# Substitutions in a nanobody against an OmpR family regulator

Our target is a DNA-binding response regulator of the OmpR family.

Target sequence: MPETQVKPKVLVADDERVIADTLAIILNQSGFEATAVYSGEKAVETAKTLKPDMLISDVIMTDLNGIDAAIKIRALLPSCKILLFSGQAATADLLDRARVQGHEFEILAKPVHPQDLLARLRS

Starting nanobody, numbered sequentially: QLQLVESGGGLVQAGGSMRLSCAASGSISGKDFGWHRQAPGKQRELVAAILPGGAALDDSVKGRFTISRDNTKNTVYLQMNSLKVEDTAVYYCARLPFSSPLSTYWGQGTQVTVSS

In silico complex, binder last:
């Protein structure tokens, strides 16, 4: 295969398994190589070996929230593109704490349609 | 809350075809849906997804299954061709919530049994 067909690797983290699996299938059929994980801790663990080009993560997760996972992954992989999504009202305090600590992230407010997500990943 | 009712399952011989229907209680236009299945002793897995812009299928069913919708009947379909014994499962239709805090809404499912 020519080198121009190397697919960007995307790590998808959401503790709602249906969401993570569905996004991974859509991404795999849209020119990406997607891997789904179902917790923030698993996202950080997987990033060490997968070394994804991109992380898509829900913010609200029960073990390690998506913001804290993203901070850890950014430290491991400084060039990884990170997109977080959730309802803004539910996440505002977490985002403010991250900003005070020097971390800003692109947030996609729900509802996030897969076509909009794909556009953000390709930009 | 959109209610979803699956139908169309049953017993079929390997190599056969079957179409599942997912009737919604309201408009499906602009919404995303998936067909999922759960075989005995296995975790529920996504089989196919349909979005306003098109369809995506798991590799295990690509070429054999087709997902479609009829917005005027508020119904999502799964056409299953060239069925294999390993396709035996309870099939569930679900709205795919990429939106806020929504857990996936599951119906009771419809049993598909493929005999050799």
């Amino acid at each position: 295969m020519p080198e121009t067909q190397v697919k960007p690797k995307v790590l998808v983290a959401d503790d709602e398994r249906v969401i993570a699996d569905t996004l991974a299938i859509i991404l795999n059929q849209s020119g990406f190589e997607a891997t789904a994980v179902y917790s923030g801790e698993k996202a950080v663990e997987t990033a060490k070996t997968l070394k994804p080009d991109m992380l898509i993560s829900d913010v609200i997760m029960t073990d390690l929230n998506g913001i804290d996972a993203a901070i850890k992954i950014r430290a491991l992989l400084p060039s990884c593109k990170i997109l977080l999504f959730s309802g803004q009202a539910a996440t505002a305090d977490l985002l403010d704490r991250a900003r005070v600590q020097g971390h800003e992230f692109e947030i996609l407010a729900k509802p996030v349609h897969p076509q909009d997500l794909l556009a953000r990943l390709r930009s | 809350q959109l209610q979803l009712v699956e139908s169309g399952g049953g017993l079929v011989q390997a190599g056969g075809s079957m179409r599942l229907s997912c009737a919604a209680s309201g408009s499906i236009s602009g919404k995303d849906f998936g067909w999922h299945r759960q075989a005995p002793g296995k975790q529920r897995e996504l089989v196919a997804a349909i979005l306003p812009g098109g369809a995506a299928l798991d590799d295990s069913v690509k070429g054999r299954f087709t997902i479609s919708r009829d917005n005027t009947k508020n119904t999502v379909y799964l056409q299953m061709n060239s069925l294999k014994v390993e396709d035996t499962a309870v099939y569930y239709c679900a709205r795919l919530p990429f939106s806020s805090p929504l857990s996936t809404y599951w119906g009771q499912g419809t049993q598909v049994t493929v005999s050799s």

All the structures and outcomes here come from computation, and none has been checked by experiment.

## CDR2 and the target helix around Ile26

We begin in CDR2 with p.Leu51Asn, which is predicted to be deleterious. The binder's leucine rests against target Ile26 and Pro114, and with asparagine the nanobody cannot be placed reliably. A polar amide probably suits this nonpolar patch poorly.

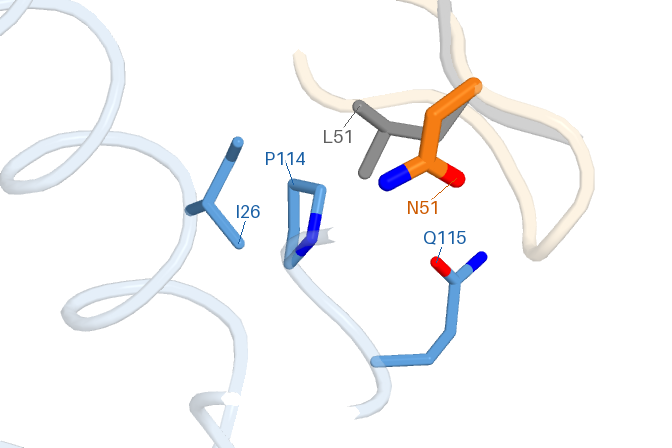
Here is p.Leu51Asn laid onto the earlier pose, with the old side chain gray, the new one orange, and target Ile26, Pro114 and Gln115 blue. The close-ups each come from a single predicted structure, whose polar contacts are dashed; some don't hold up in repeat predictions, and the text doesn't count them.

Again from the start, p.Ala56Leu/p.Ser103Asn is predicted to be deleterious. Ala56 in CDR2 only grazes target Ile25, Ile26 and Gln29, while Ser103 in CDR3 brushes target Glu16. The variant has no dependable pose, and we cannot separate the two effects.

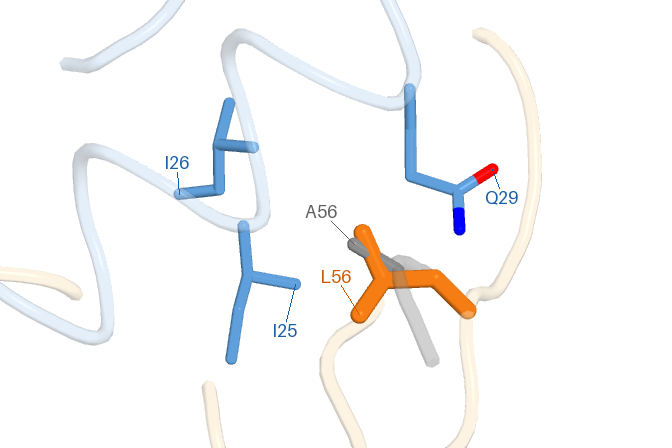
The p.Ala56Leu substitution appears beside target Ile25, Ile26 and Gln29.

What about p.Ala56Gln alone? It too is predicted to be deleterious. A long polar side chain replaces the methyl group skimming that target helix, and the docking becomes uncertain. Perhaps there is little room here.

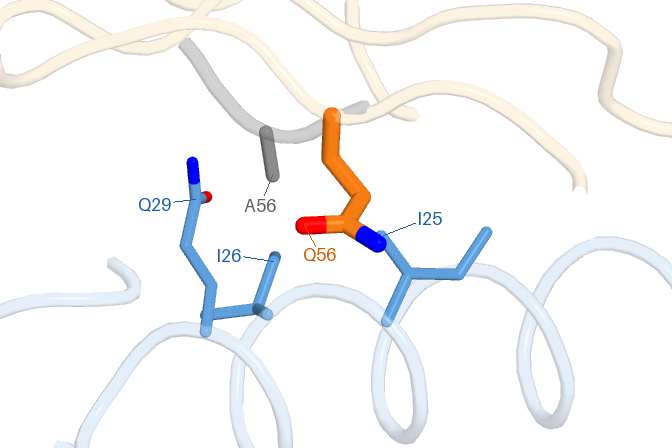
We see p.Ala56Gln with target Ile25, Ile26 and Gln29.

## CDR3 between the target's helix and loop

Next comes p.Asp32Leu/p.Phe98Ala, predicted to be deleterious. Asp32 in CDR1 hardly reaches target Pro114, but Phe98 in CDR3 nestles against target Ile19, Thr22, Leu23 and Pro114, and its backbone hydrogen-bonds to that of Val112. Losing the ring could explain why no clear pose emerges, although both substitutions may contribute.

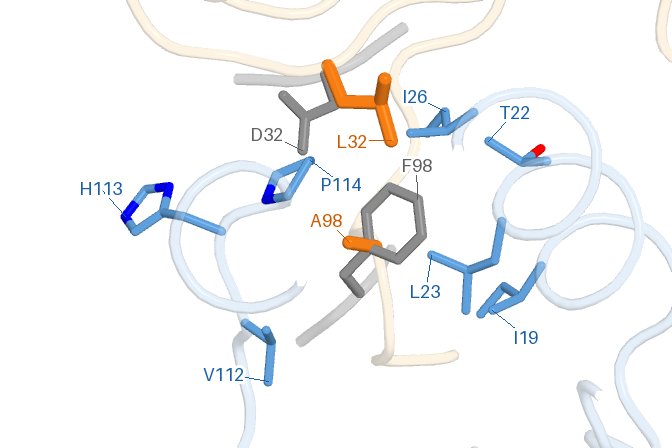
This is p.Asp32Leu/p.Phe98Ala, with target residues including Ile19, Thr22, Leu23 and Pro114.

For p.Phe98Tyr/p.Ser99Trp, the prediction is again deleterious. Tyrosine adds a hydroxyl to a ring in largely nonpolar surroundings, and tryptophan adds bulk where serine just brushes target Pro111. Either might interfere, and there is no trustworthy pose to tell us which.

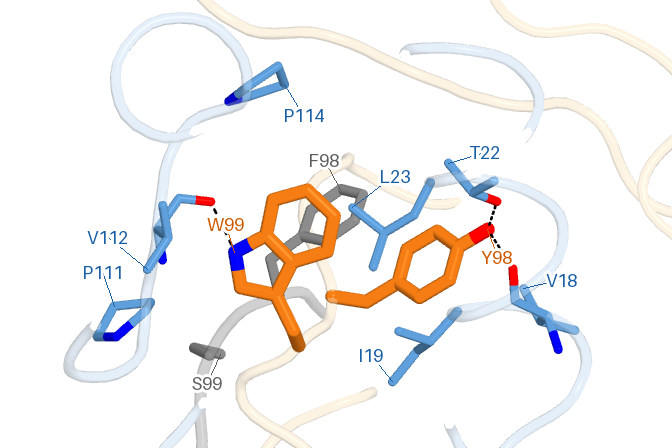
Target residues including Ile19, Leu23 and Pro111 accompany p.Phe98Tyr/p.Ser99Trp.

The pair p.Gly53Ala/p.Phe98Asp is predicted to be deleterious, so we still keep the starting design. Gly53 in CDR2 has no lasting target contact, and the variant's placement is unresolved. Putting a charge where the phenyl ring packs is a plausible cost.

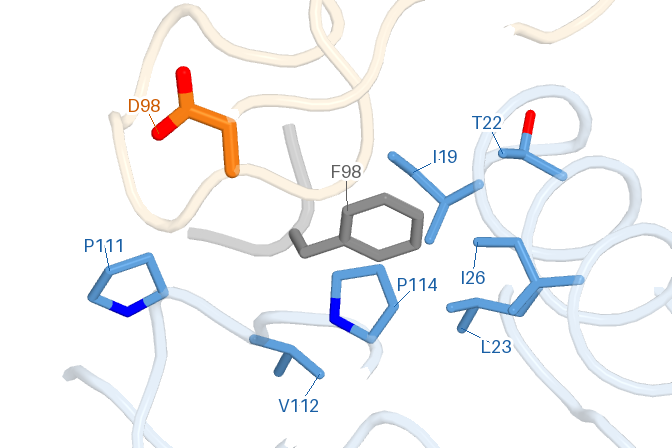
The view shows p.Phe98Asp near target Ile19, Thr22, Leu23 and Pro114.

Now take p.Ser99Thr: it is predicted to be beneficial and becomes the best design so far. Serine's faint contact with target Pro111 disappears and threonine finds no steady partner, so local contacts do not explain the gain. The pose shifts, however. Binder Ala49, Pro52 and Ala56 gain packing against target Ile26, Gln115 and Gln29, respectively, while binder His36, Leu51 and Pro97 let go of target Val18, Ile26 and Ile19.

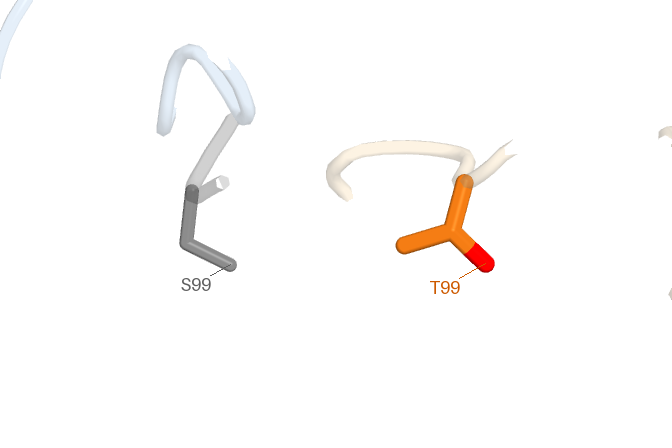
For p.Ser99Thr, the old binder is laid onto the new pose, with no target residue close enough to draw.

## CDR1, CDR3 and the surface around target Pro114

With Thr99 carried forward, p.Asp32Tyr/p.Leu96Phe is predicted to be strongly deleterious. Binder Asp32 and CDR3's Leu96 both lean on target Pro114. Two aromatic rings may crowd that spot, though the variant gives no reliable structure to check.

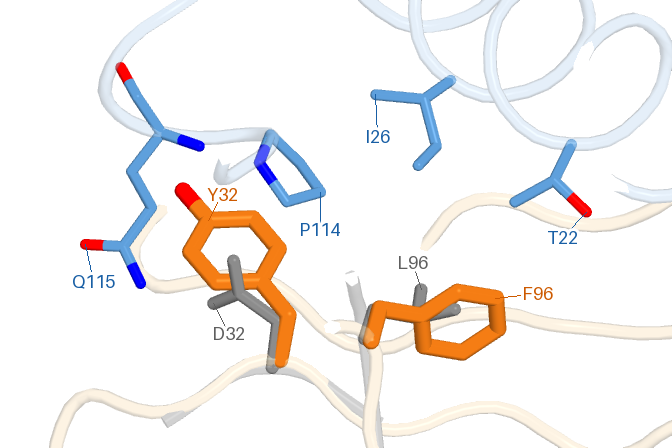
Laid onto the earlier pose, p.Asp32Tyr/p.Leu96Phe appears with target Thr22, Ile26, Pro114 and Gln115.

A deleterious effect is also predicted for p.Ala56Glu/p.Pro97Ala. Binder Ala56 sits against target Ile26 and Gln29, and Pro97 in CDR3 lies along the target loop from Pro111 to His113. Adding charged bulk at one site or losing a rigid ring at the other could account for the uncertain docking.

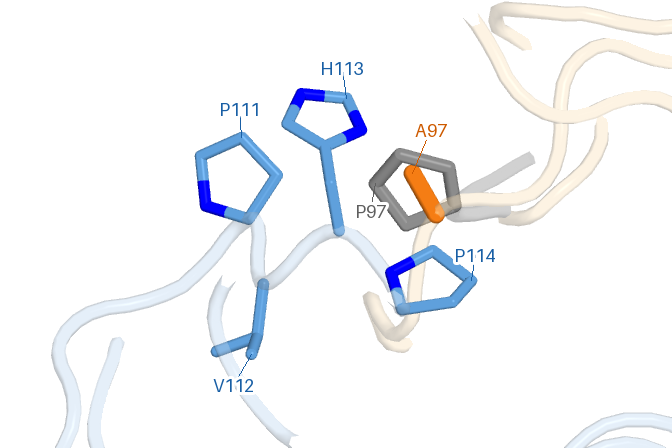
Here p.Pro97Ala is drawn with target Pro111, Val112, His113 and Pro114.

We turn to p.Asp32Asn/p.Phe98Val, predicted to be strongly deleterious. Beforehand, Asp32 touches target Pro114 and Phe98 touches target Ile19; afterwards, the arrangement is unclear. Valine is hydrophobic but may lack the ring's reach, and the lost charge may also matter.

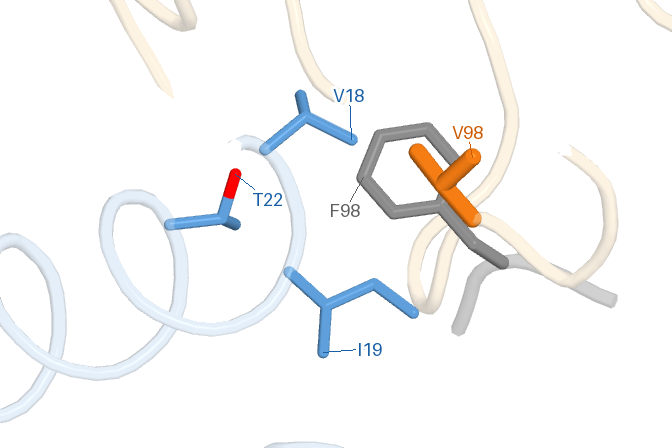
On the earlier pose, we see p.Phe98Val with target Val18, Ile19 and Thr22.

Likewise, p.Gly30Tyr/p.Phe98Asp is predicted to be highly deleterious. Gly30 in CDR1 makes a backbone hydrogen bond to target Gln115. Tyrosine might restrict that backbone, while aspartate is an unlikely partner for target Ile19, but no credible pose confirms either idea.

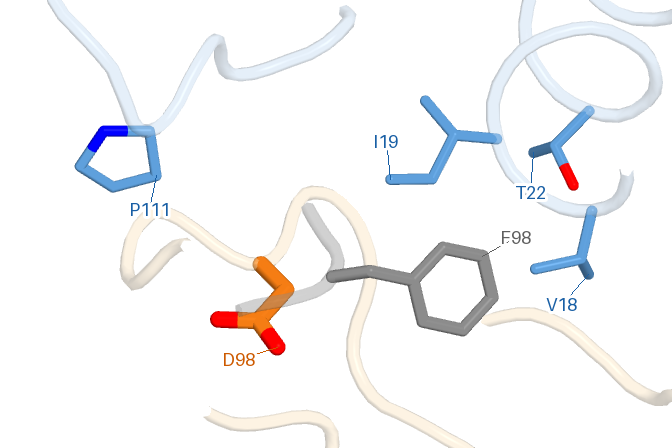
The earlier pose frames p.Phe98Asp with target Val18, Ile19, Thr22 and Pro111.

By itself, p.Ser103Arg is predicted to be deleterious. This CDR3 serine has no persistent target contact and the arginine variant cannot be positioned with confidence, so contacts leave the result unexplained.

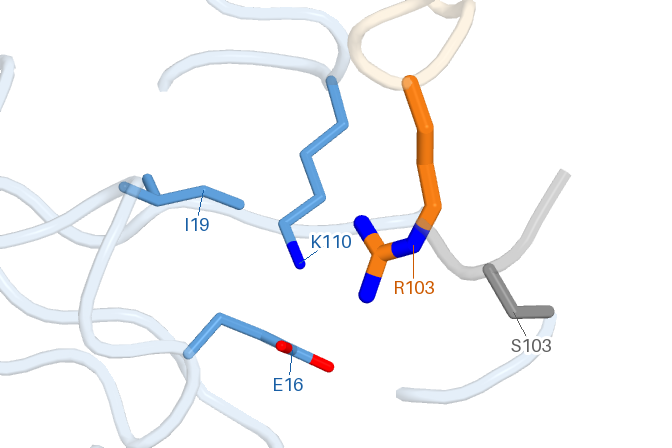
Overlaid on the earlier pose, p.Ser103Arg appears with target Glu16, Ile19 and Lys110.

## The edges of the interface

The variant p.Lys31Leu/p.Leu102Pro is predicted to be strongly beneficial, and we carry both substitutions forward. Position 31 in CDR1 has no steady target contact before or after, and in CDR3 proline gives up leucine's packing against target Val18. Yet the nanobody moves: its Asp32 now hydrogen-bonds to and packs against target His113, and its Leu46 gains target Asp21. The packing acquired earlier by binder Ala49, Pro52 and Ala56 is lost. Proline may reshape CDR3, but neither substitution is tested alone.

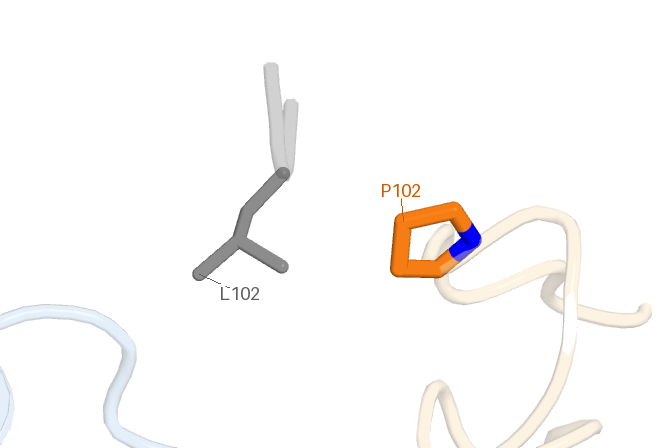
For p.Leu102Pro, the old binder is superimposed on the new pose, with no target residue near enough to show.

From there, p.Leu57Tyr/p.Pro102Leu is predicted to be deleterious. Tyr57 in CDR2 keeps the backbone hydrogen bond to target Gln29, and the restored Leu102 meets target Glu16 and Ile19. The pose shifts again: binder Ala49, Pro52 and Ala56 regain their packing, while Asp32 and Leu46 lose target His113 and Asp21. Since Leu31 remains, this reversal suggests that position 102 influences the pose, although Tyr57 may share in the cost.

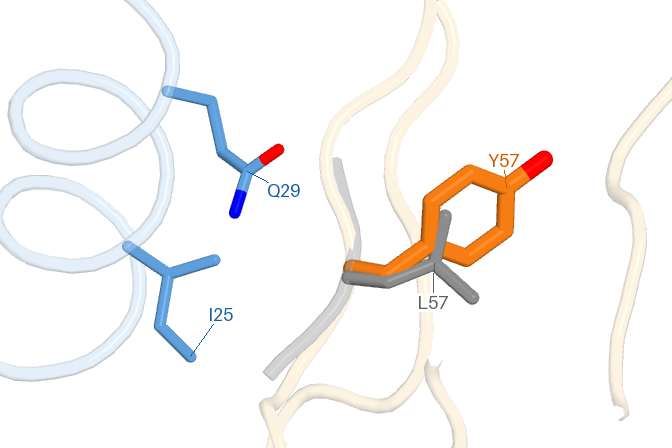
Target Ile25 and Gln29 are shown with p.Leu57Tyr.

With Pro102 retained, p.Leu57Val/p.Ser103Arg is predicted to be beneficial and becomes the best design so far. Val57 loses the backbone hydrogen bond and only skims target Ile25 and Gln29, while neighbouring binder Ala56 gains packing against Gln29. Arg103, like the serine, has no stable target partner. Shorter valine may let CDR2 settle differently. Arginine alone is unfavourable in the earlier design, but the background has changed, so we cannot assign the credit.

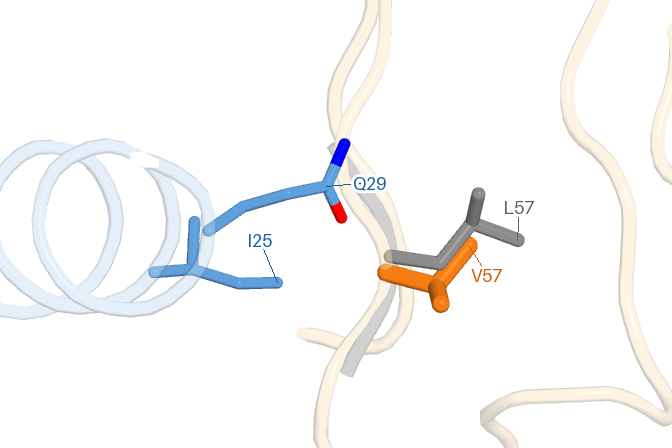
This view places p.Leu57Val beside target Ile25 and Gln29.

## The patch around target His113

On this background, p.Leu51Asn is once more predicted to be deleterious. Leucine spans target Ile26, His113 and Pro114, whereas asparagine keeps only His113. Losing the nonpolar partners supports our inference that this position prefers a hydrophobic side chain.

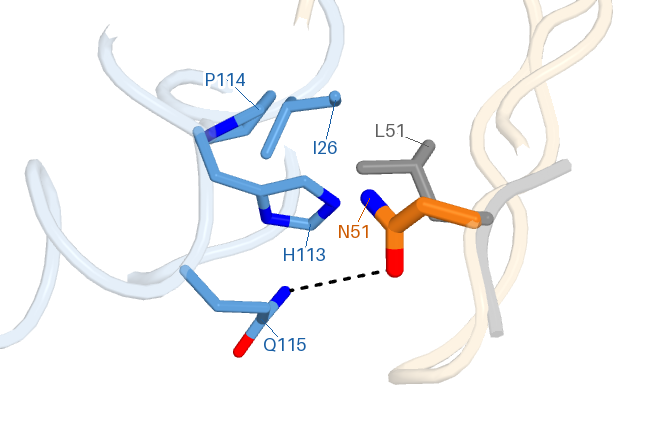
We see p.Leu51Asn with target Ile26, His113, Pro114 and Gln115.

As for p.Asp32Tyr/p.Phe98Trp, it is predicted to be neutral and is not carried forward. Tyr32 preserves the hydrogen bond to target His113 but moves its packing to Pro114. Trp98 keeps phenylalanine's contacts with target Ile19, Thr22, Leu23, His113 and Pro114, and adds a hydrogen bond to the Val112 backbone. That gain may be offset as binder Leu51, Ala56 and Pro97 lose packing against target His113, Gln29 and Val18, respectively.

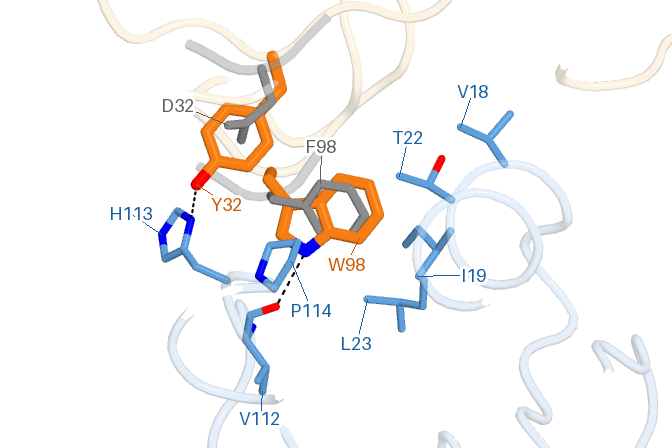
Here is p.Asp32Tyr/p.Phe98Trp among target residues including Ile19, Leu23, Val112, His113 and Pro114.

## The whole interface

The best design overall carries p.Lys31Leu/p.Leu57Val/p.Ser99Thr/p.Leu102Pro/p.Ser103Arg. Together these are predicted to be strongly beneficial relative to the start, and the interface is modelled with confidence.

Final sequence: QLQLVESGGGLVQAGGSMRLSCAASGSISGLDFGWHRQAPGKQRELVAAILPGGAAVDDSVKGRFTISRDNTKNTVYLQMNSLKVEDTAVYYCARLPFTSPPRTYWGQGTQVTVSS

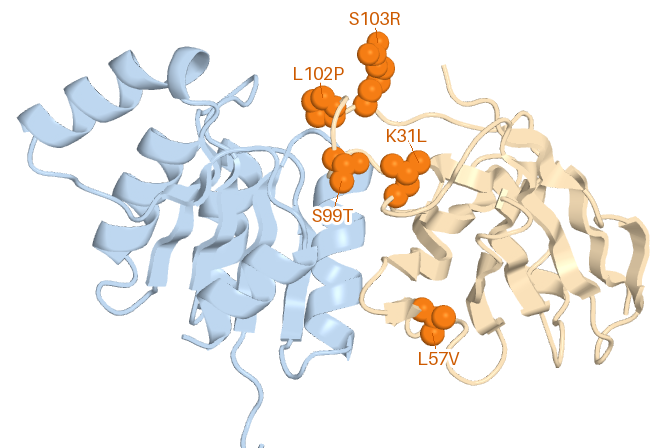
The final complex shows the target in pale blue and the binder in pale orange, with side chains that differ from the start as orange spheres.

So what does this target want? The predictions favor a large hydrophobic ring at binder position 98, against target Ile19, Thr22, Leu23, His113 and Pro114. Phenylalanine serves, and tryptophan is tolerated alongside Tyr32. They also favor hydrophobic Leu51 across target Ile26, His113 and Pro114, and a hydrogen-bonding side chain at binder position 32 facing His113.

Along the target helix, binder Pro97 covers Val18 and Ile19, framework Trp106 meets Val18, and framework Leu46 lies against Asp21, Thr22 and Ile25. The binder's small Ala56 fits beside target Ile25 and Gln29, and its Ala55 makes a backbone hydrogen bond to Gln29.

The favored substitutions themselves hardly touch the target and probably act through the shape and placement of the loops. The predictions argue against asparagine at binder position 51 and larger side chains at 56. From paired substitutions only, they also discourage small or charged residues at 98, and aromatic rings at 32 and 96 together.